# Fitting a nanobody to an SGNH hydrolase-type esterase

The target is an SGNH hydrolase-type esterase domain-containing protein from the PVC group, possibly one domain of it: MIGTNNAGSSPADDIAAGVEAIVAELRKRLPESDILLLGVFPRSEKPDATREKLQKVNARIAKLDGGKVHYLDIGKAFLQEDGTISKEIMPDFLHLSPKGYELWAEAIEPSLSKLVDEKS

The starting nanobody is: QVQLAETGGGLVQPGGARTLSCAASESSSRIFLMGWYRQAPGKPRELVAEIYRYGTTRYGDSLKGRFTISRDNAANTVNLQMNNLAPEDTALYYCNALVYRRRTLERYWGQGTQVTVSS

Co-folded model of the target and the binder:
Amino acid sequence: MIGTNNAGSSPADDIAAGVEAIVAELRKRLPESDILLLGVFPRSEKPDATREKLQKVNARIAKLDGGKVHYLDIGKAFLQEDGTISKEIMPDFLHLSPKGYELWAEAIEPSLSKLVDEKS
Amino acid sequence: QVQLAETGGGLVQPGGARTLSCAASESSSRIFLMGWYRQAPGKPRELVAEIYRYGTTRYGDSLKGRFTISRDNAANTVNLQMNNLAPEDTALYYCNALVYRRRTLERYWGQGTQVTVSS
Repeated sequence: MIGTNNAGSSPADDIAAGVEAIVAELRKRLPESDILLLGVFPRSEKPDATREKLQKVNARIAKLDGGKVHYLDIGKAFLQEDGTISKEIMPDFLHLSPKGYELWAEAIEPSLSKLVDEKS
Repeated sequence: QVQLAETGGGLVQPGGARTLSCAASESSSRIFLMGWYRQAPGKPRELVAEIYRYGTTRYGDSLKGRFTISRDNAANTVNLQMNNLAPEDTALYYCNALVYRRRTLERYWGQGTQVTVSS
């Protein structure tokens, strides 16, 4: 889970380029591995400029989907219907609580199961 | 396009009970969560209950344990058991779901079913 810690201080292009570079290095070093690439999770209690920046990051890194790279954006799993994040899920509106990690695991499970089944 | 069909609304006496049901047109394997929101006249829409793919539940703060959500994955339905109903529970109740679409989760809404508790 990368990119979210720099969201308040870096341009969207710098964040996306960092993610692209990490994916490229993983592909180079581990060419037979599948990569589950998650869209950067929303932060902040309410919609704001940082969230718009992260949406731009996600629009760019989503293009990495293909071959061994499997993009998935589960960000809505952490949002209430009005776009807010509750403290139950992210107490500081940045880091997942234990409940938030359970939600994360549940949201990625179908993609992980599919990748594991295809290898077996 | 996912469709959600609510049933079970109607008029209820104070202290009474009612079960709402919602049927989804989408396979349960593609549905991350299903749940219920409600909106009383002049108030914002609020969470009533939601149930996740593997059975975890979440309830709105104002319900005080009176409501229970359950999910039947084989039938692609979610049920809301409402007990000890009071006039403040009068609202339009909306089914909703988060569904895996393409590379993201997307939220869908039913048209709503009215529950009216006479004072």

The site includes a target strand (Tyr71 to Asp73), nearby Asp65, a stretch from Ile74 to Glu81, and a glutamate-rich helix running from Glu102 to Pro110. The binder's CDR3 pairs with the strand, CDR1 and CDR2 face the helix, and framework residues meet target Glu81. Numbering is sequential along each chain and follows no antibody scheme.

All structures and outcomes here are computed predictions, and real binding may differ. Each mutant is built on the best design so far, the baseline, and compared with it.

## CDR3 along the target strand

What happens with R103H and R107Y? Binder Arg103 forms a salt bridge with target Asp65 and rests on Tyr71, while binder Arg107 lies against target Glu81. The mutant is a better predicted binder and becomes the baseline. His103 hydrogen-bonds to target Asp65 and the Tyr71 backbone, and Tyr107 stays on target Glu81, though some CDR2 contacts disappear. Rings may suit these spots, but neither swap is tested alone.

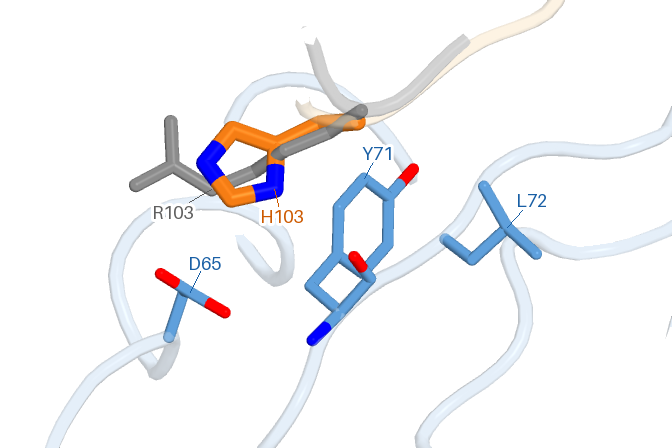
R103H beside target Asp65, Tyr71 and Leu72, with the old side chain gray, the new one orange and target residues blue. Dashes in these pictures mark polar contacts in a single prediction; the description keeps to bonds found in a majority of the models.

How do H103Y and L105M fare? His103 sits at target Asp65 and Tyr71, and Leu105 touches target Ile74, Lys76 and Ala77. Predicted binding is stronger, so both swaps carry forward. Tyr103 both hydrogen-bonds to target Asp65 and leans on it, Met105 makes a backbone hydrogen bond with target Lys76, and binder Tyr100 reaches target Leu72. Fuller packing along the strand may be the reason.

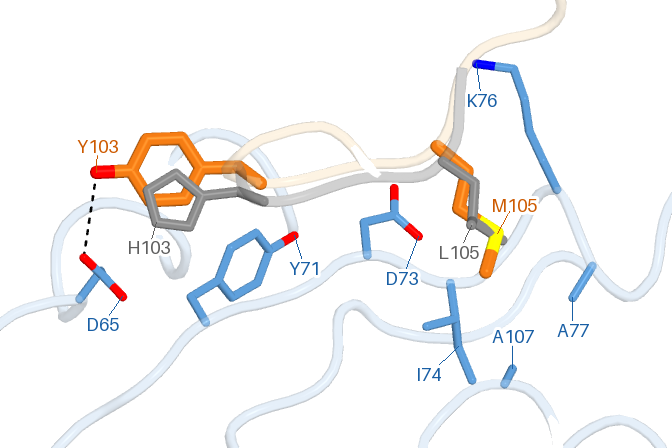
H103Y and L105M with target Asp65, Tyr71, Ile74, Lys76 and Ala77.

## Contacts with the target helix

What do R53Y and Y100M do? Both old residues touch target Pro110, and Tyr100 also covers target Leu72 and Ala107, bonding to the latter's backbone. The mutant scores far below the baseline. It has no reliable modelled position on the target, so blaming the lost ring between strand and helix is only an inference.

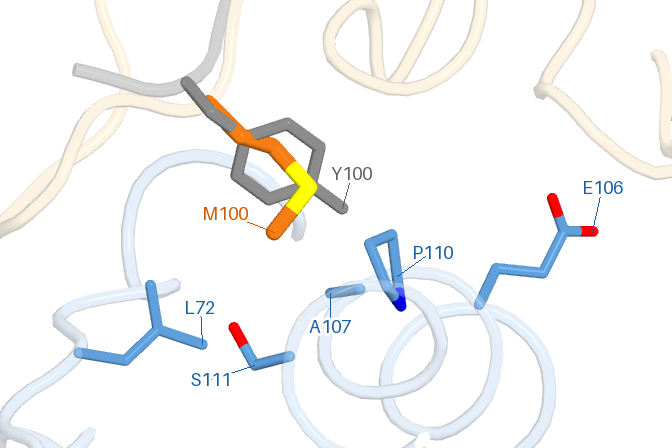
Y100M near target Leu72, Ala107 and Pro110.

What follows from F32N with Y103F? Phe32 nestles among target Ala77, Glu106 and Ala107, and Tyr103 hydrogen-bonds to target Asp65. Predicted binding is weaker. Asn32 hardly reaches those neighbours, while Phe103 keeps its packing but lacks the hydroxyl for the bond. Either loss could matter.

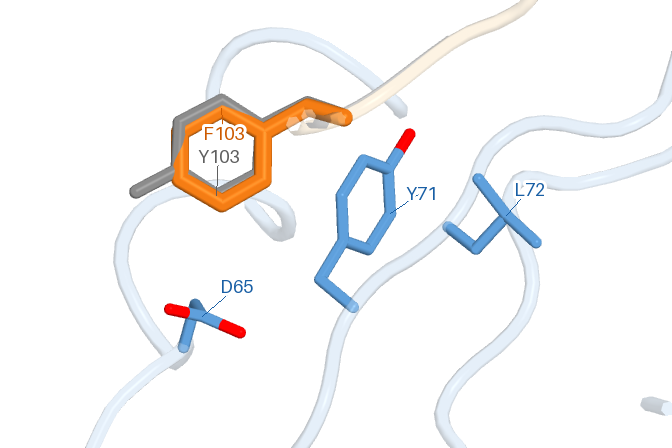
Y103F beside target Asp65, Tyr71 and Leu72.

How does the interface respond to Y52D and R102H? Tyr52 rests on target Leu103, whereas Arg102 only grazes target Tyr71 and Leu72. This is a far poorer predicted binder. Asp52 puts a negative charge near target Glu106, and His102 has no lasting contact. Repulsion and the loss of a ring are plausible causes.

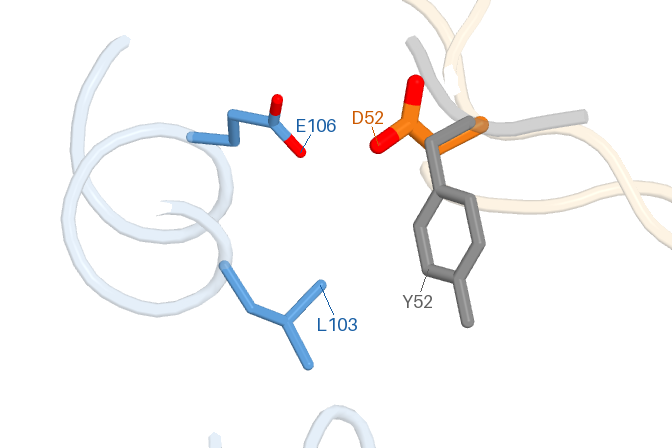
Y52D with target Leu103 and Glu106.

## Around target Lys76 and Glu81

What comes of M105T and Y107K? Met105 lies on target Ile74 and Ala77 and bonds to Lys76, while Tyr107 meets target Glu81. The mutant underperforms badly in silico, and its placement is too uncertain to read contacts from. Short, polar threonine may cover the nonpolar patch poorly, though the lysine could share the blame.

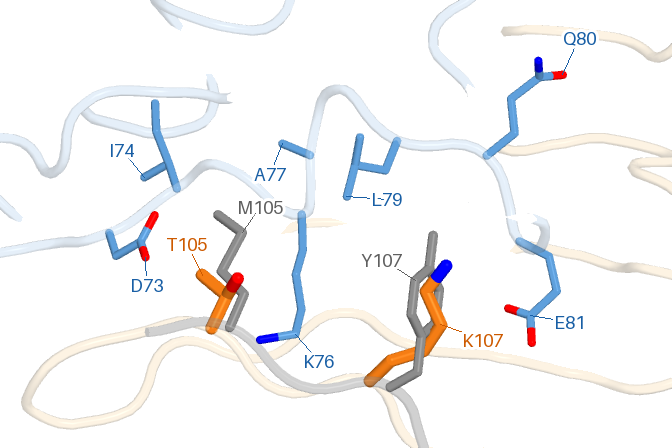
M105T and Y107K near target Ile74, Lys76, Ala77 and Glu81.

What about S29D with L98V? Ser29 makes no consistent target contact, and Leu98 presses against target Lys76. The pair is predicted to be harmful. Neither new residue holds on to the target, and binder Arg45 loses a salt bridge to target Glu81, although CDR2 gains contacts. Valine is probably too short to reach the lysine.

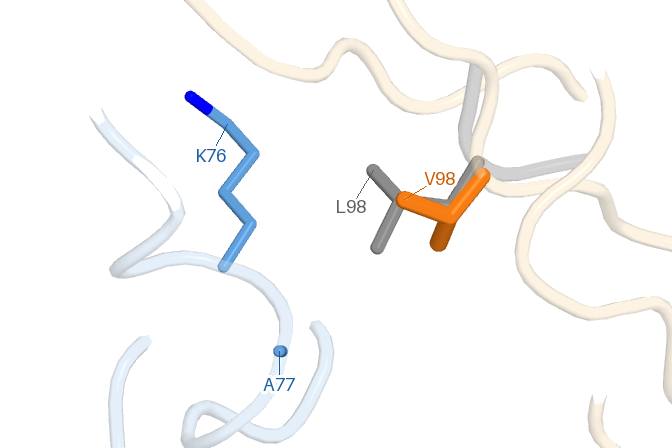
L98V beside target Lys76 and Ala77.

## CDR2 and the helix glutamates

Where do Y52F and R58K leave the design? Tyr52 contacts target Leu103, and Arg58 brushes target Gln80. The mutant scores below the baseline. Phe52 and Lys58 keep the same partners, so the contacts do not explain the drop.

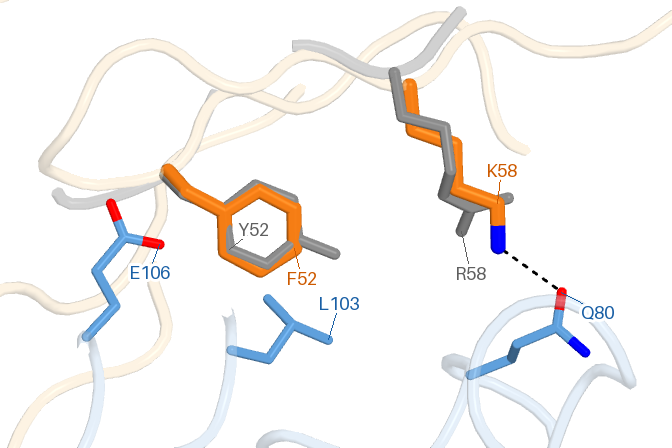
Y52F and R58K with target Gln80, Leu103 and Glu106.

What is the effect of F32I and Y54W? Phe32 touches target Ala77, Glu106 and Ala107, while Tyr54 lies across target Glu106 and Glu109 and hydrogen-bonds to the latter. Predicted binding is much weaker, and no dependable arrangement emerges. Branched isoleucine may be a poor substitute for a flat ring, but this mutant alone cannot separate the swaps.

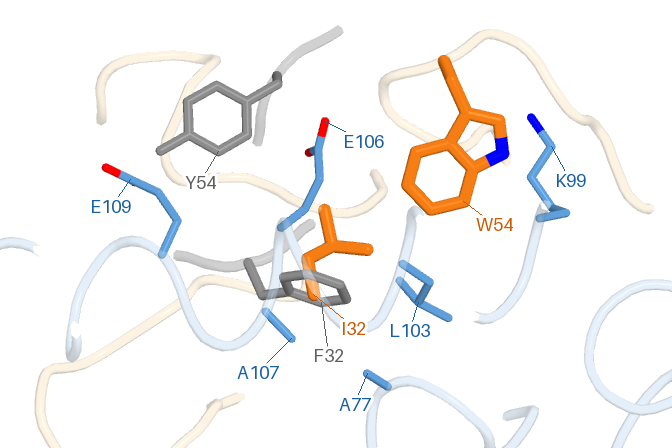
F32I and Y54W near target Ala77, Glu106, Ala107 and Glu109.

How do Y54I, R58L and R102N work out together? Tyr54 engages target Glu106 and Glu109, while Arg58 skims target Gln80 and Arg102 skims the target strand. The result is a much poorer predicted binder. Ile54 keeps only target Glu106, and the other new residues make little or no contact. Binder Arg53 also leaves target Pro110, and binder Tyr100 leaves target Leu72, so several losses may add up.

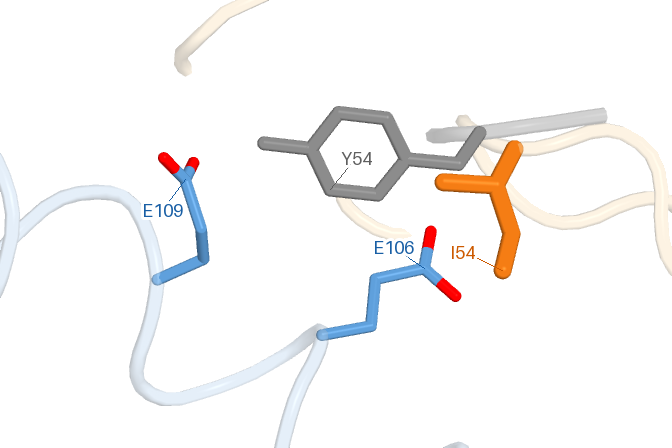
Y54I beside target Glu106 and Glu109.

What if Y54W comes with F32Y? Again, Phe32 starts among target Ala77, Glu106 and Ala107, and Tyr54 on target Glu106 and Glu109. Predicted binding is about unchanged, and the baseline stays. Tyr32 keeps the packing and adds a hydrogen bond to the target Leu103 backbone, while Trp54 shifts toward target Glu102 and Leu103. This mutant differs from the F32I and Y54W pair only at binder position 32, so tyrosine is favored over isoleucine there, probably for its ring.

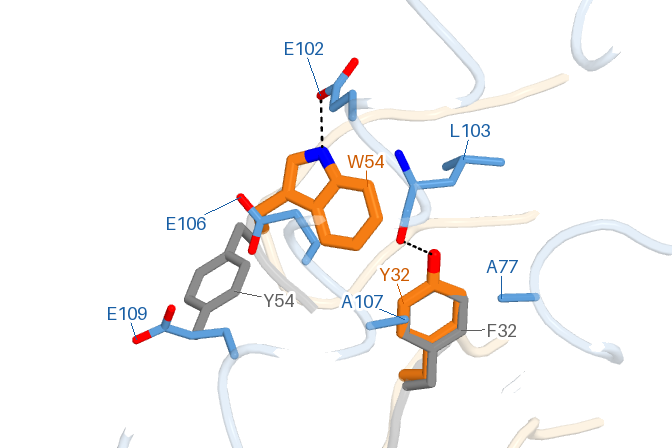
F32Y and Y54W with target Ala77, Glu102, Leu103, Glu106 and Ala107.

What do Y54R and L98E bring? Tyr54 spans target Glu106 and Glu109, and Leu98 leans on target Lys76. The combination is predicted to be very harmful, leaving the binder without a trustworthy position. Glutamate might seem a natural partner for lysine, but this spot may need nonpolar contact with the lysine's carbon chain.

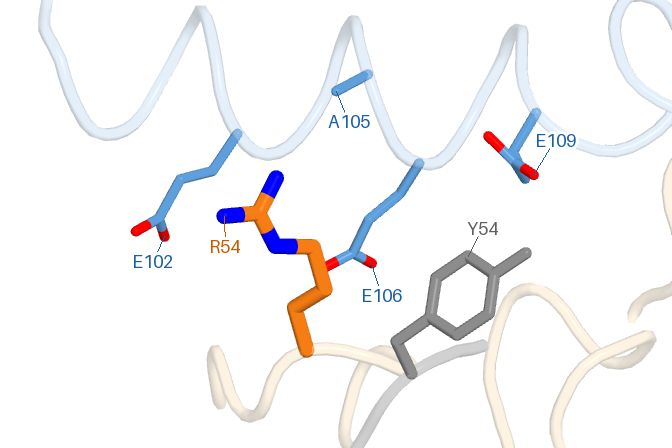
Y54R near target Glu102, Ala105, Glu106 and Glu109.

And how does Y54R fare with T104S? Tyr54 has the same glutamate partners, and Thr104 lightly touches target Leu72, Asp73 and Lys76. This mutant outperforms the baseline in silico and replaces it. Binder Arg54 and Arg53 both lie against target Glu106 and make backbone hydrogen bonds with it, Ser104 stays peripheral, and binder Tyr107 gains target Lys76. The closer fit around Glu106 may help. Since Y54R is tolerated here, L98E is the likelier culprit in the previous mutant.

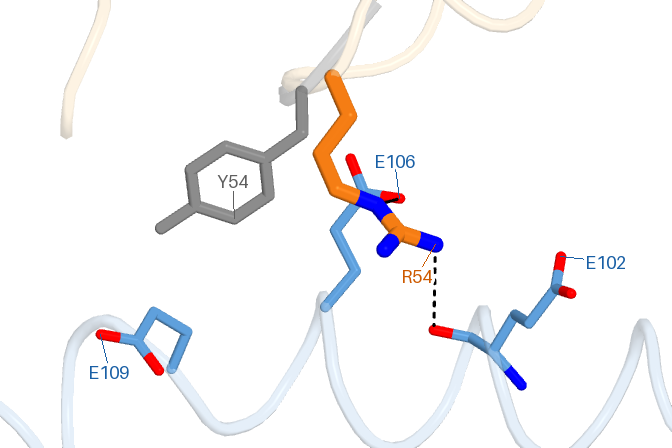
Y54R with target Glu102, Glu106 and Glu109.

## Across the strand and helix

What changes with R101F and S104N? Arg101 grazes target Leu72, and Ser104 grazes target Leu72 and Asp73. The mutant is a poorer predicted binder. The new side chains remain marginal, but binder Met105 loses target Ala107 and binder Tyr107 loses target Lys76, which suggests a shift in CDR3.

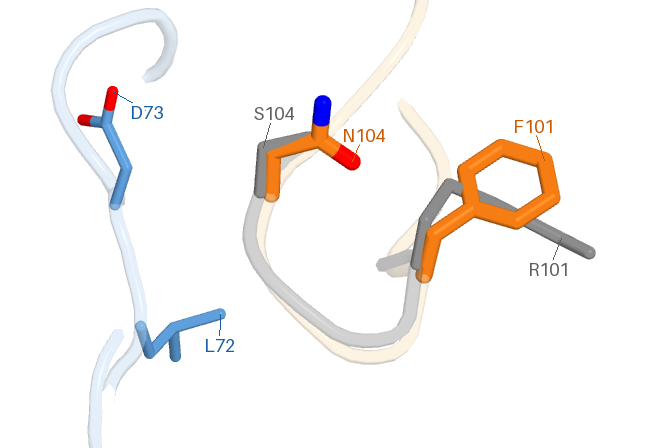
S104N and R101F beside target Leu72 and Asp73.

How do R53S, T57A and M105L compare? Arg53 touches target Glu106 and Pro110, Thr57 has no regular partner, and Met105 covers target Ile74, Ala77 and Ala107. The mutant scores above the baseline, and all three swaps are kept. Ser53 hydrogen-bonds to target Glu106 through both side chain and backbone, and Leu105 pairs its backbone with that of target Asp73. These bonds may outweigh the one lost between binder Tyr103 and target Asp65, though no single swap can be credited.

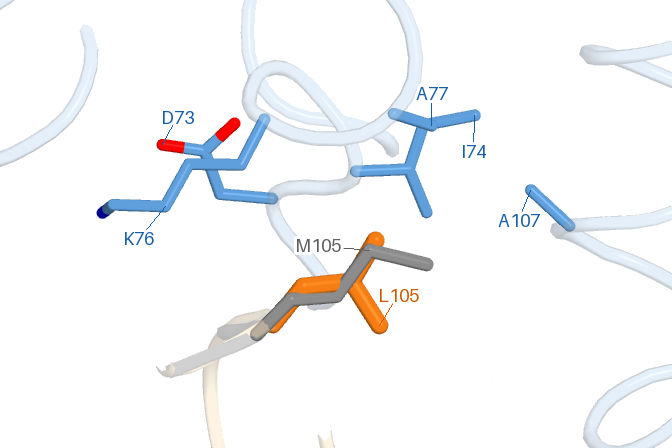
M105L among target Asp73, Ile74, Lys76, Ala77 and Ala107.

What results from Y52L and Y100F? Tyr52 sits on target Leu103, and Tyr100 spans target Leu72, Ala107 and Pro110, bonding to the Ala107 backbone. Predicted binding is far weaker. Both replacements still pack, and polar contacts appear elsewhere, but Phe100 cannot make that hydrogen bond. The missing hydroxyl, the lost ring at binder position 52, or both may be responsible.

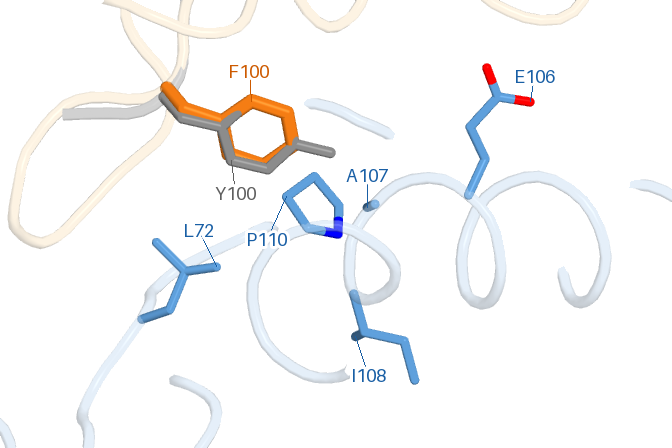
Y100F near target Leu72, Ala107 and Pro110.

What happens with R54S and Y103R? Arg54 lies against target Glu106, and Tyr103 against target Asp65 and Tyr71. The mutant underperforms in silico, even though Ser54 hydrogen-bonds to target Glu106 and Arg103 forms a salt bridge with target Asp65. Packing against both acidic residues is lost, and the polar links may not make up for it.

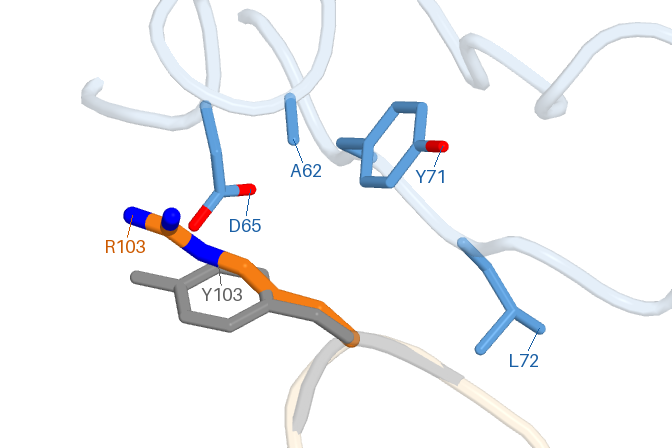
Y103R beside target Ala62, Asp65, Tyr71 and Leu72.

How does the design take Y100A and Y103H? Tyr100 links target Leu72 to Ala107 and Pro110, while Tyr103 covers target Asp65 and Tyr71. The mutant scores far below the baseline. Ala100 makes no stable contact, whereas His103 keeps its packing and bonds to the target Tyr71 backbone. Removing the ring at binder position 100 is the likelier cause.

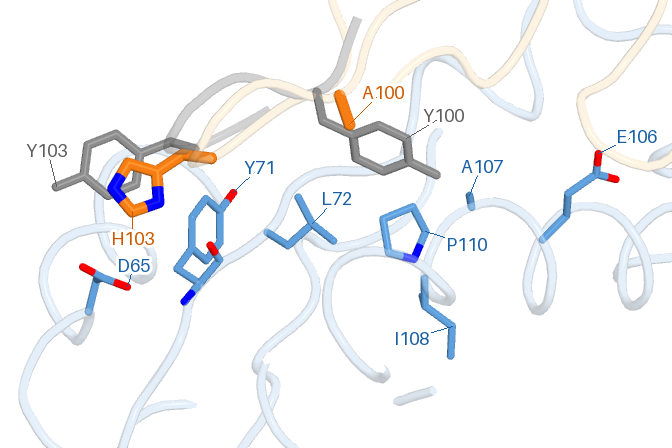
Y103H and Y100A with target Asp65, Tyr71, Leu72, Ala107 and Pro110.

What do F32R and Y103F produce? Phe32 fits among target Ala77, Glu106 and Ala107, and Tyr103 rests on target Asp65 and Tyr71. This is a far poorer predicted binder, with no settled position on the target. A charge probably sits badly between the two alanines, although Y103F may contribute.

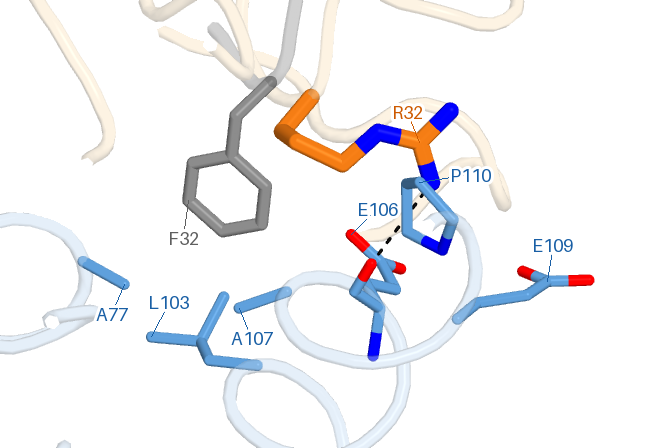
F32R near target Ala77, Leu103, Glu106 and Ala107.

## The whole interface

The best design overall carries R53S, Y54R, T57A, R103Y, T104S and R107Y, with binder position 105 back at leucine: QVQLAETGGGLVQPGGARTLSCAASESSSRIFLMGWYRQAPGKPRELVAEIYSRGTARYGDSLKGRFTISRDNAANTVNLQMNNLAPEDTALYYCNALVYRRYSLEYYWGQGTQVTVSS

It is a far better predicted binder than the starting nanobody, and its interface is modelled with confidence.

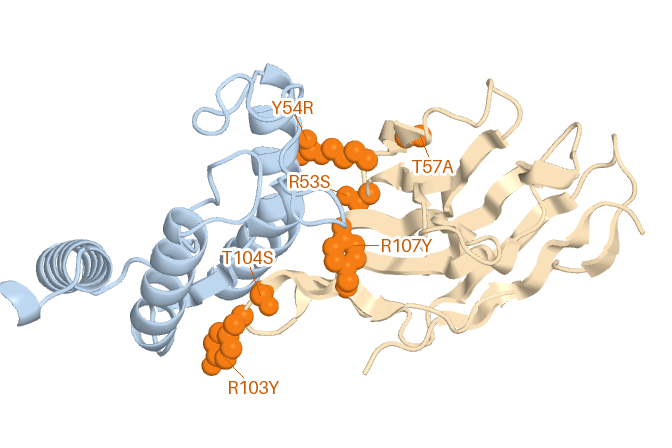
The final complex, with the target pale blue, the binder pale orange and side chains that differ from the start as orange spheres.

## What this target wants from a binder

The predictions favor aromatic side chains against the helix: phenylalanine or tyrosine at binder position 32, tyrosine at 52 on target Leu103, and tyrosine at 100, which joins strand to helix and bonds to the target Ala107 backbone. Because swaps come in groups, most of these preferences are inferred.

Along the strand, they favor backbone pairing with target Asp73, with binder Tyr103 over target Asp65 and Tyr71 and leucine or methionine at 105 on target Ile74 and Ala77. Binder Leu98 and Tyr107 cover target Lys76, and Tyr107 joins framework Tyr37 and Trp109 around target Glu81. In CDR2, Ser53 and Arg54 supply hydrogen bonds to target Glu106, though position 54 accepts several large side chains.

The predictions argue against non-aromatic residues at binder positions 32, 52 and 100, acidic residues at 52 or 98, and shorter side chains at 98 or 105. Even tyrosine-to-phenylalanine swaps deserve caution, as they appear only in poorer predicted binders. The site is acidic, but added positive charge is no dependable substitute for close packing.